Q: What surface does this 65-residue minibinder cover on its target, a MarR-family DNA-binding transcriptional regulator?

Target: MQEQHELGPAEMATWSSLMAVVLWLPGALDGALKTQGLSHHEFQILWWLSLSETGTCTMGDLAGNASVTPSHLSRIAARLESRGWIVRRPDPSDARFTLASLTEEGGRKVAECTPGYYATVREHLFSRLSPDQAQQLGVITGQILHSLNPACGPR

Starting binder: ETLKELIEKLERLEVRNPSLKRAVEEFTGIFKEYLKKYGGNEDVIEYAEKLLREFIEWVKAEEAQ

The two are predicted to dock like this:
């Protein structure tokens, strides 16, 4: 009847909740970072760069990791570069791509902000979950992420 | 398109599937509250615009089946 082309009630409820969390969570995290002079998305870019072994990522990887459009990322990067926290340059191995690198000052800024950011993530996400739920969420999100981007998620 | 314009686009979208229609109505309300709460926040609003554009395209694809 209305079955193979529709989500069932439980699936619809899960989908709606997931979409709402994806929408509301960045705004909640943004509030905690404003007192430190940056947006959530600005912090996300610095944070992803800080996790890279070299402090360097392509702009494409950063856009994907932060779930922002290329044009939005370009504007974020311009603001971060104007503050001296990143530098951008063409990829020497393929000039079609642009690399973003964390500066020493950018590294200090992300290190300064990270403890408060993690406390806020814990407050909004993990404090609402039992240890078993948090572990299951990690497995679930890893599986979904790996399906969407095979370079990510558990091997 | 601005978040306000995208919300208006969602409001005008004709949705026949009852479950999808309820989701659309719920998210229309959520995005209106979001615009009210975050309207001066450039990055958060631009992120919401991306999500709403994707949601609108998803709704259209579901209705076309």
């Amino acid at each position: 009847m209305q079955e193979q082309h529709e989500l069932g009630p439980a699936e619809m409820a899960t989908w709606s909740s997931l979409m709402a969390v994806v929408l509301w969570l960045p705004g909640a995290l943004d509030g905690a970072l404003k007192t430190q002079g940056l947006s959530h998305h600005e912090f996300q870019i610095l944070w992803w760069l800080s996790l890279s072994e070299t402090g360097t990522c392509t702009m494409g990887d950063l856009a994907g990791n932060a779930s922002v459009t290329p044009s939005h990322l370009s504007r974020i990067a311009a603001r971060l570069e104007s503050r001296g926290w990143i530098v951008r340059r063409p990829d020497p191995s393929d000039a079609r791509f642009t690399l973003a690198s964390l500066t020493e000052e950018g590294g200090r800024k992300v290190a300064e902000c990270t403890p408060g950011y993690y406390a806020t993530v814990r407050e909004h996400l993990f404090s609402r979950l039992s240890p078993d739920q948090a572990q299951q969420l990690g497995v679930i999100t890893g599986q979904i992420l790996h399906s969407l981007n095979p370079a990510c998620g558990p091997r | 398109e601005t978040l306000k314009e995208l919300i208006e686009k969602l409001e005008r979208l004709e949705v026949r599937n009852p479950s999808l229609k309820r989701a659309v109505e719920e998210f229309t309300g959520i995005f209106k509250e979001y615009l009210k709460k975050y309207g001066g926040n450039e990055d958060v609003i631009e992120y919401a615009e991306k999500l709403l554009r994707e949601f609108i395209e998803w709704v259209k694809a579901e209705e076309a089946q």

A: A mostly helical one, with a hydrophobic stretch around target Met19, Leu23 and Trp24 and a polar patch around His41, His72 and Arg79. All structures and binding effects here are computed, not observed. The starting binder is the first reference, and each mutant is made from the current reference.

Q: F31V/Y47D: keep or toss, binding-wise?

A: Toss; predicted binding worsens greatly. In the reference, binder Phe31 on helix 2 rests against target Leu23. Tyr47 on helix 3 lies against target Pro26 and His41 and hydrogen-bonds to the Val22 backbone. The mutant has no reliable pose, so blaming the lost rings is an inference.

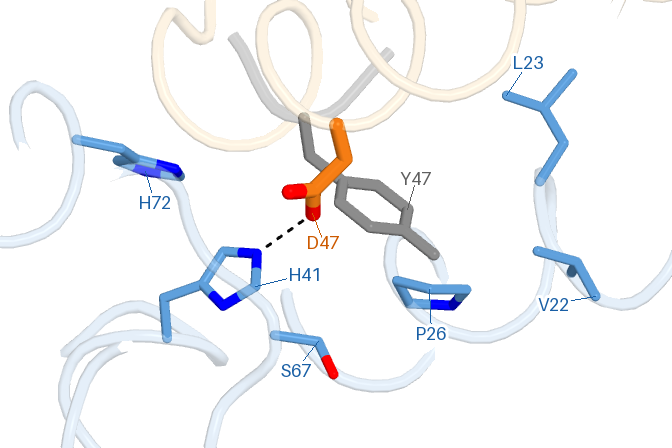
Y47D, with the old side chain gray, the new one orange, and target residues including Val22, Pro26 and His41 blue. Dashes in these pictures mark polar contacts in a single prediction; the text follows the consensus of the predictions, so the two can differ.

Q: Could Y34F/Y47E weaken the interaction?

A: Yes, it likely weakens it severely. Binder Tyr34 contacts target Leu23 and Trp24 and hydrogen-bonds to the Leu23 backbone. Phenylalanine lacks the hydroxyl for that bond, and glutamate puts charge where the Tyr47 ring sat. Either could hurt, but no dependable complex emerges.

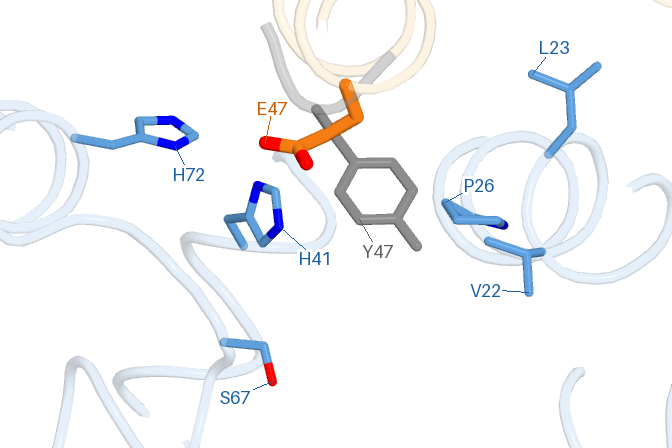
Y47E beside target Val22, Pro26 and His41.

Q: If Y34H/K50N were built, would it beat the reference?

A: Probably not; it would fall short. Binder Lys50 hydrogen-bonds to target Ser67 and lies along Val68 and Thr69. Both replacements are shorter and might lose reach, though the mutant's placement is uncertain.

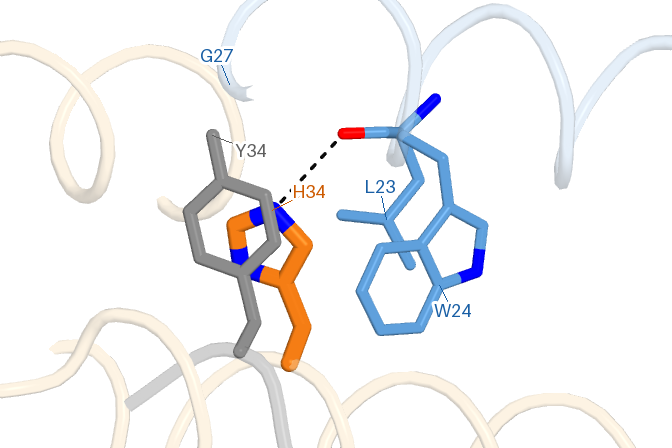
Y34H near target Leu23, Trp24 and Gly27.

Q: Would F27D/E46A bind any differently?

A: Yes, far more weakly, by prediction. Binder Phe27 covers target Ser16 and Met19, while Glu46 touches target His72 and forms a salt bridge with Arg75. The new contacts are unresolved, but losing both a hydrophobic ring and a charge pair is plausibly costly.

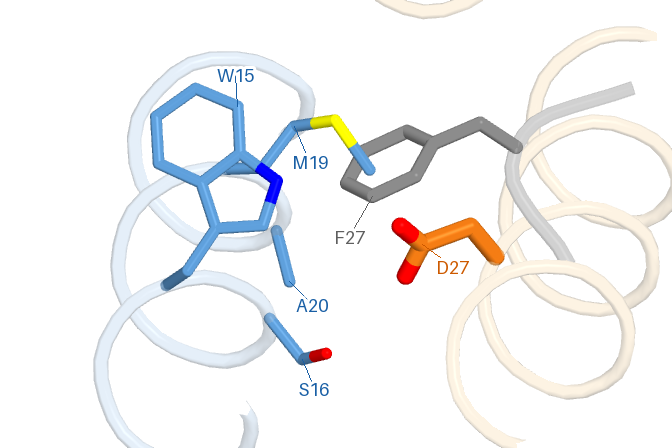
F27D among target Trp15, Ser16, Met19 and Ala20.

Q: Is D43T/L51W enhancing, neutral or detrimental for affinity?

A: Strongly detrimental, as modelled. Binder Asp43 hydrogen-bonds to target Ser39 and His72 and pairs with Arg79, despite the target's like-charged Glu42 nearby. Binder Leu51 meets target Val22 and Leu23. Threonine drops the charge and tryptophan may crowd its site, but there is no trustworthy pose to check.

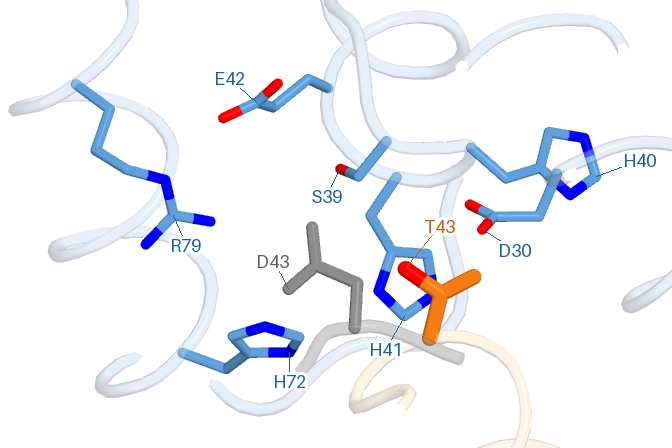
D43T facing target Ser39, His41, His72 and Arg79.

Q: Keep or toss K9R/L13I?

A: Toss; computed binding worsens. Neither binder Lys9 in helix 1 nor Leu13 in a loop steadily touches the target, and the mutant cannot be placed with confidence. Contacts don't explain this result.

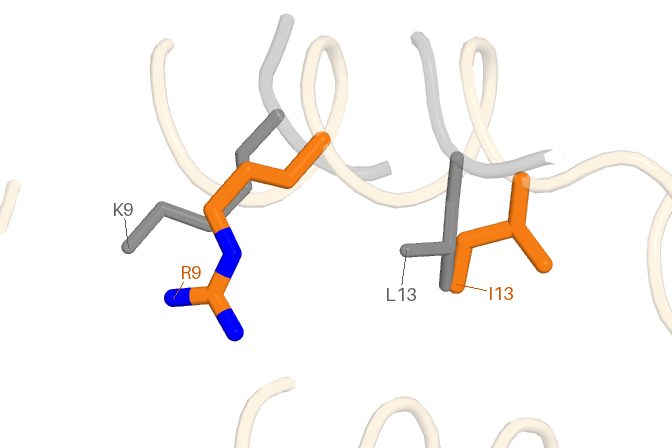
K9R/L13I, with no target residue close enough to draw.

Q: Could E33D/E46D loosen the interaction?

A: Yes, it likely does. Binder Glu33 leans on target Trp24, and Glu46 reaches target Arg75. Aspartate keeps the charge but is one carbon shorter, so reach may matter, although the new geometry is unclear.

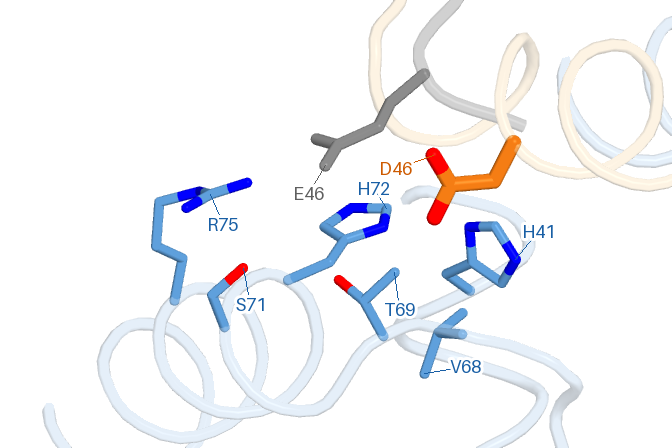
E46D near target His72 and Arg75.

Q: Assuming K37Y/D43A were built, would it outdo the reference?

A: Probably not; it would fall far short. Binder Lys37 only grazes target Trp24, whereas alanine cannot make any of Asp43's polar bonds. That makes D43A the likelier culprit, though it isn't isolated and the pose is doubtful.

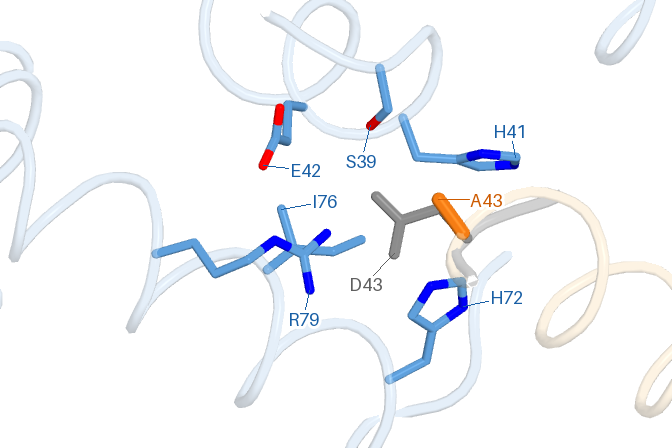
D43A laid onto the reference pose, near target Ser39, His72 and Arg79.

Q: Would N17Y/D43M alter binding?

A: Yes, it should be much weaker. Binder Asn17, in a loop, hydrogen-bonds to target Glu6. Tyrosine may disturb that link, and methionine offers the polar patch no charge. No convincing arrangement emerges to separate the two effects.

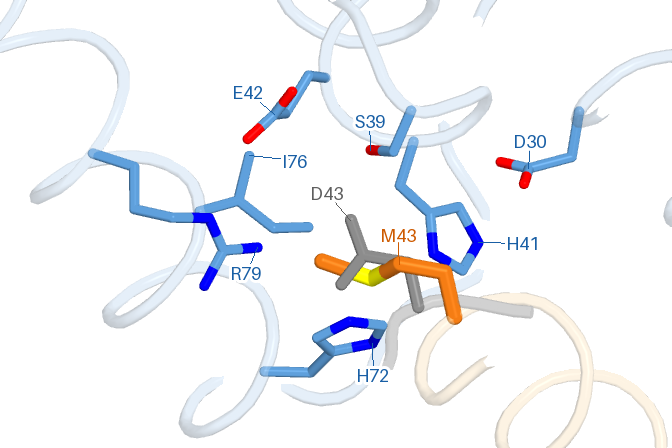
D43M beside target Ser39, His72 and Arg79.

Q: How would you classify Y38Q/E42D?

A: Highly detrimental to predicted affinity. Binder Tyr38 lies over target Trp24 and Gly27, bonding to the latter's backbone, and the binder's Glu42 pairs with target Arg79. Losing the ring or shortening the acid could be responsible; the mutant's contacts remain uncertain.

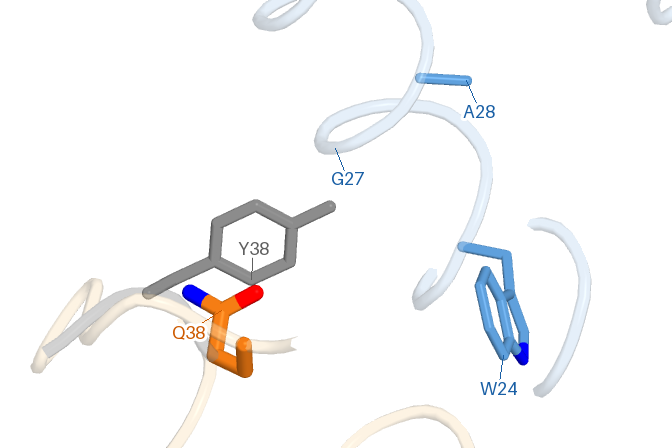
Y38Q against target Trp24, Gly27 and Ala28.

Q: V44L/K50N: keep or toss?

A: Keep; predicted binding improves greatly, and this becomes the reference. Binder Val44 touches target Gly27 and Asp30, and the longer Leu44 also reaches Pro26. Binder Asn50 retains only the contact with target Thr69, while Tyr34 and Tyr38 lose their bonds to the target backbone. Fuller packing by leucine may outweigh those losses. K50N also appeared in a poorer mutant, but neither change is tested alone.

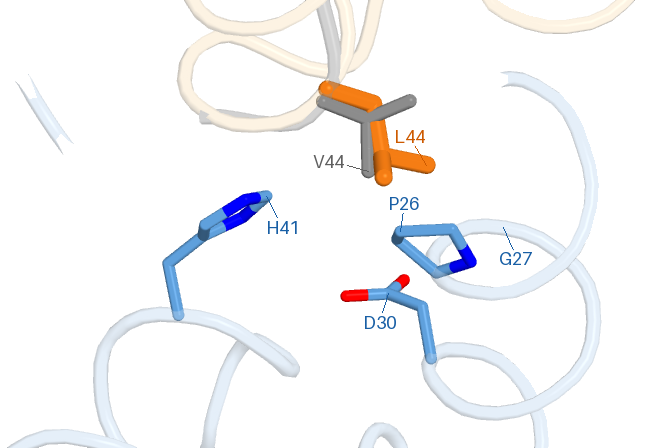
V44L among target Pro26, Gly27, Asp30 and His41.

Q: Could Y34H/Y47S weaken the interaction?

A: Yes, likely by a lot. Binder His34 keeps target Leu23 but loses Trp24. Ser47 hydrogen-bonds to target His41, giving up tyrosine's packing and its bond to Val22. Binder Asp43 also stops resting against target Ser39. New contacts elsewhere with target Trp15 and Met19 apparently cannot compensate.

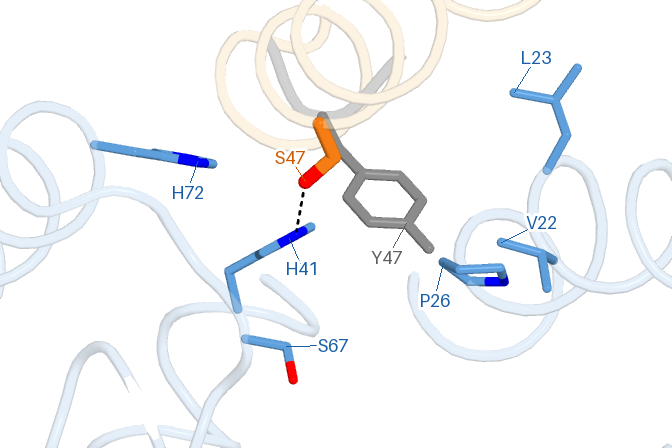
Y47S near target Val22, Pro26 and His41.

Q: If built, would E26M/E33L beat the reference?

A: Probably not; they'd be about even, so the reference stays. Binder Met26 settles against target Ser16, which Glu26 only brushes, and Leu33 meets target Trp24 as Glu33 does. Binder Tyr47 gains packing with target Val22. Extra hydrophobicity at these two positions seems to add little.

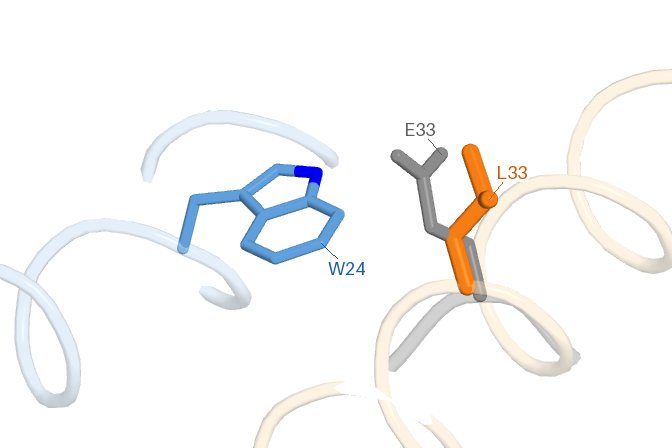
E33L beside target Trp24.

Q: Would E42Y/D43Q bind differently from the reference?

A: Yes, much more weakly in the prediction. Both binder acids that pair with target Arg79 become neutral. Glutamine can still hydrogen-bond, so charge or fit may be what is missing, though no firm pose supports this.

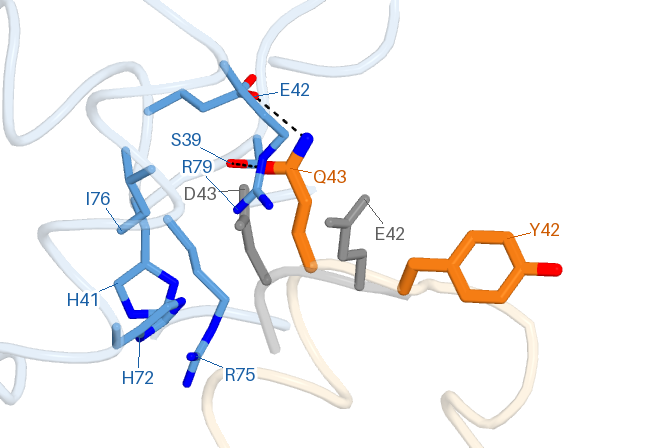
E42Y/D43Q near target Ser39, His72 and Arg79.

Q: Classify D43Y/E46S: enhancing, neutral or detrimental?

A: Very detrimental to computed affinity. The binder loses acids that pair with target Arg79 and Arg75, and tyrosine may be too bulky for Asp43's site. Where this mutant would sit is unclear.

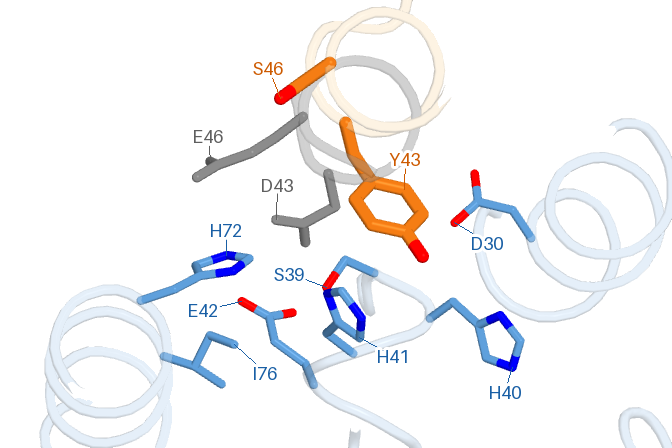
D43Y/E46S beside target Ser39, His41 and His72.

Q: Keep or toss Y47V/Q65T?

A: Toss; expected binding drops sharply. Binder Val47 holds only target His41, and terminal Thr65 lacks Gln65's faint contact with target His5. Binder Asp43 and Asn50 also lose packing against target Ser39 and Thr69, respectively. Valine probably cannot span the space tyrosine fills.

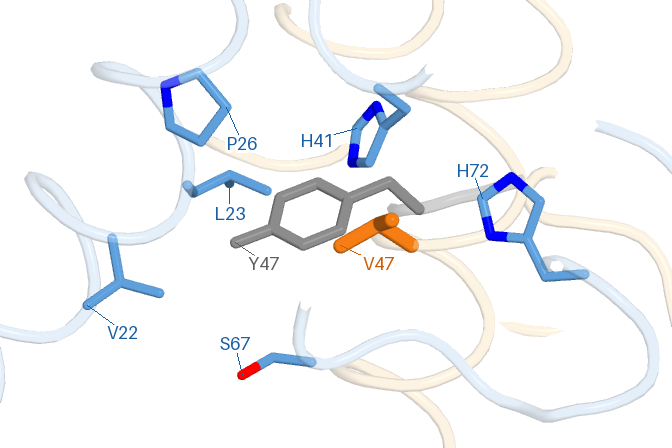
Y47V facing target Val22, Pro26 and His41.

Q: Could I30H/L51M weaken the interaction?

A: Unlikely; it should strengthen it, and this becomes the reference. Binder Ile30 simply rests on target Trp24, whereas His30 hydrogen-bonds to it and touches Ala20. Binder Leu51 contacts only target Leu23 in the outgoing reference, while flexible Met51 spreads across Met19, Val22 and Leu23. Either change, or both, could supply the gain.

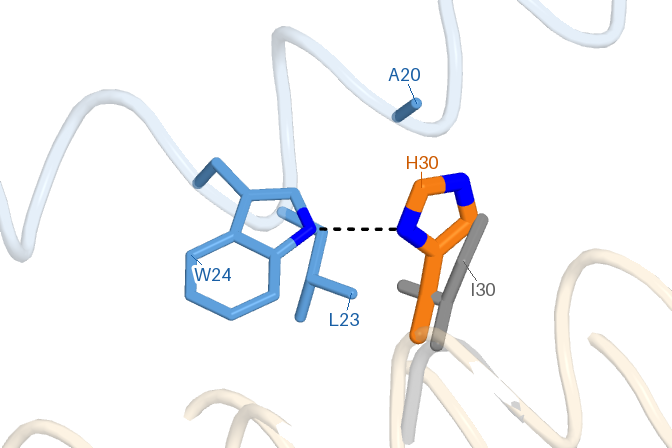
I30H near target Ala20, Leu23 and Trp24.

Q: Which design ranks best overall?

A: The one carrying I30H/V44L/K50N/L51M, predicted to bind far better than the start: ETLKELIEKLERLEVRNPSLKRAVEEFTGHFKEYLKKYGGNEDLIEYAENMLREFIEWVKAEEAQ

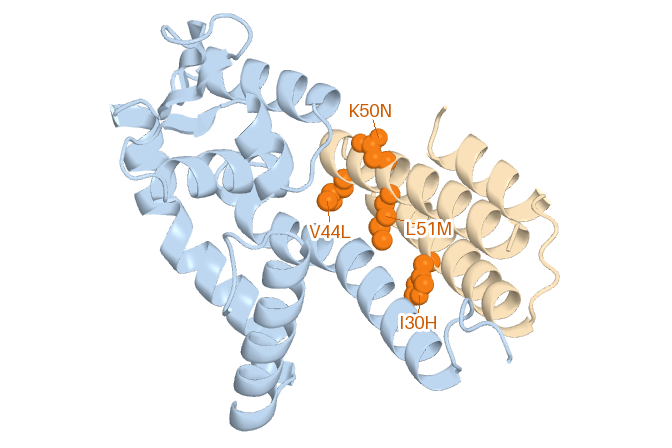
The final complex, with the target pale blue, the binder pale orange and the I30H/V44L/K50N/L51M side chains as orange spheres.

Q: What does this target want from a binder?

A: The predictions favor broad coverage of the hydrophobic stretch by binder helices 2 and 3: aromatic rings at 27, 31, 34 and 38, leucine at 44, methionine at 51, and histidine at 30 to bond with target Trp24. They also favor binder Tyr47, which combines packing with a bond to the target backbone, and the acids Asp43 and Glu46 facing the target's histidines and arginines.

The changes come in pairs, so individual roles are inferred. Still, every mutant replacing binder Asp43 or Tyr47 fares far worse. The predictions argue against shrinking the interface rings, replacing them with charged groups, or neutralizing the acids at the polar patch.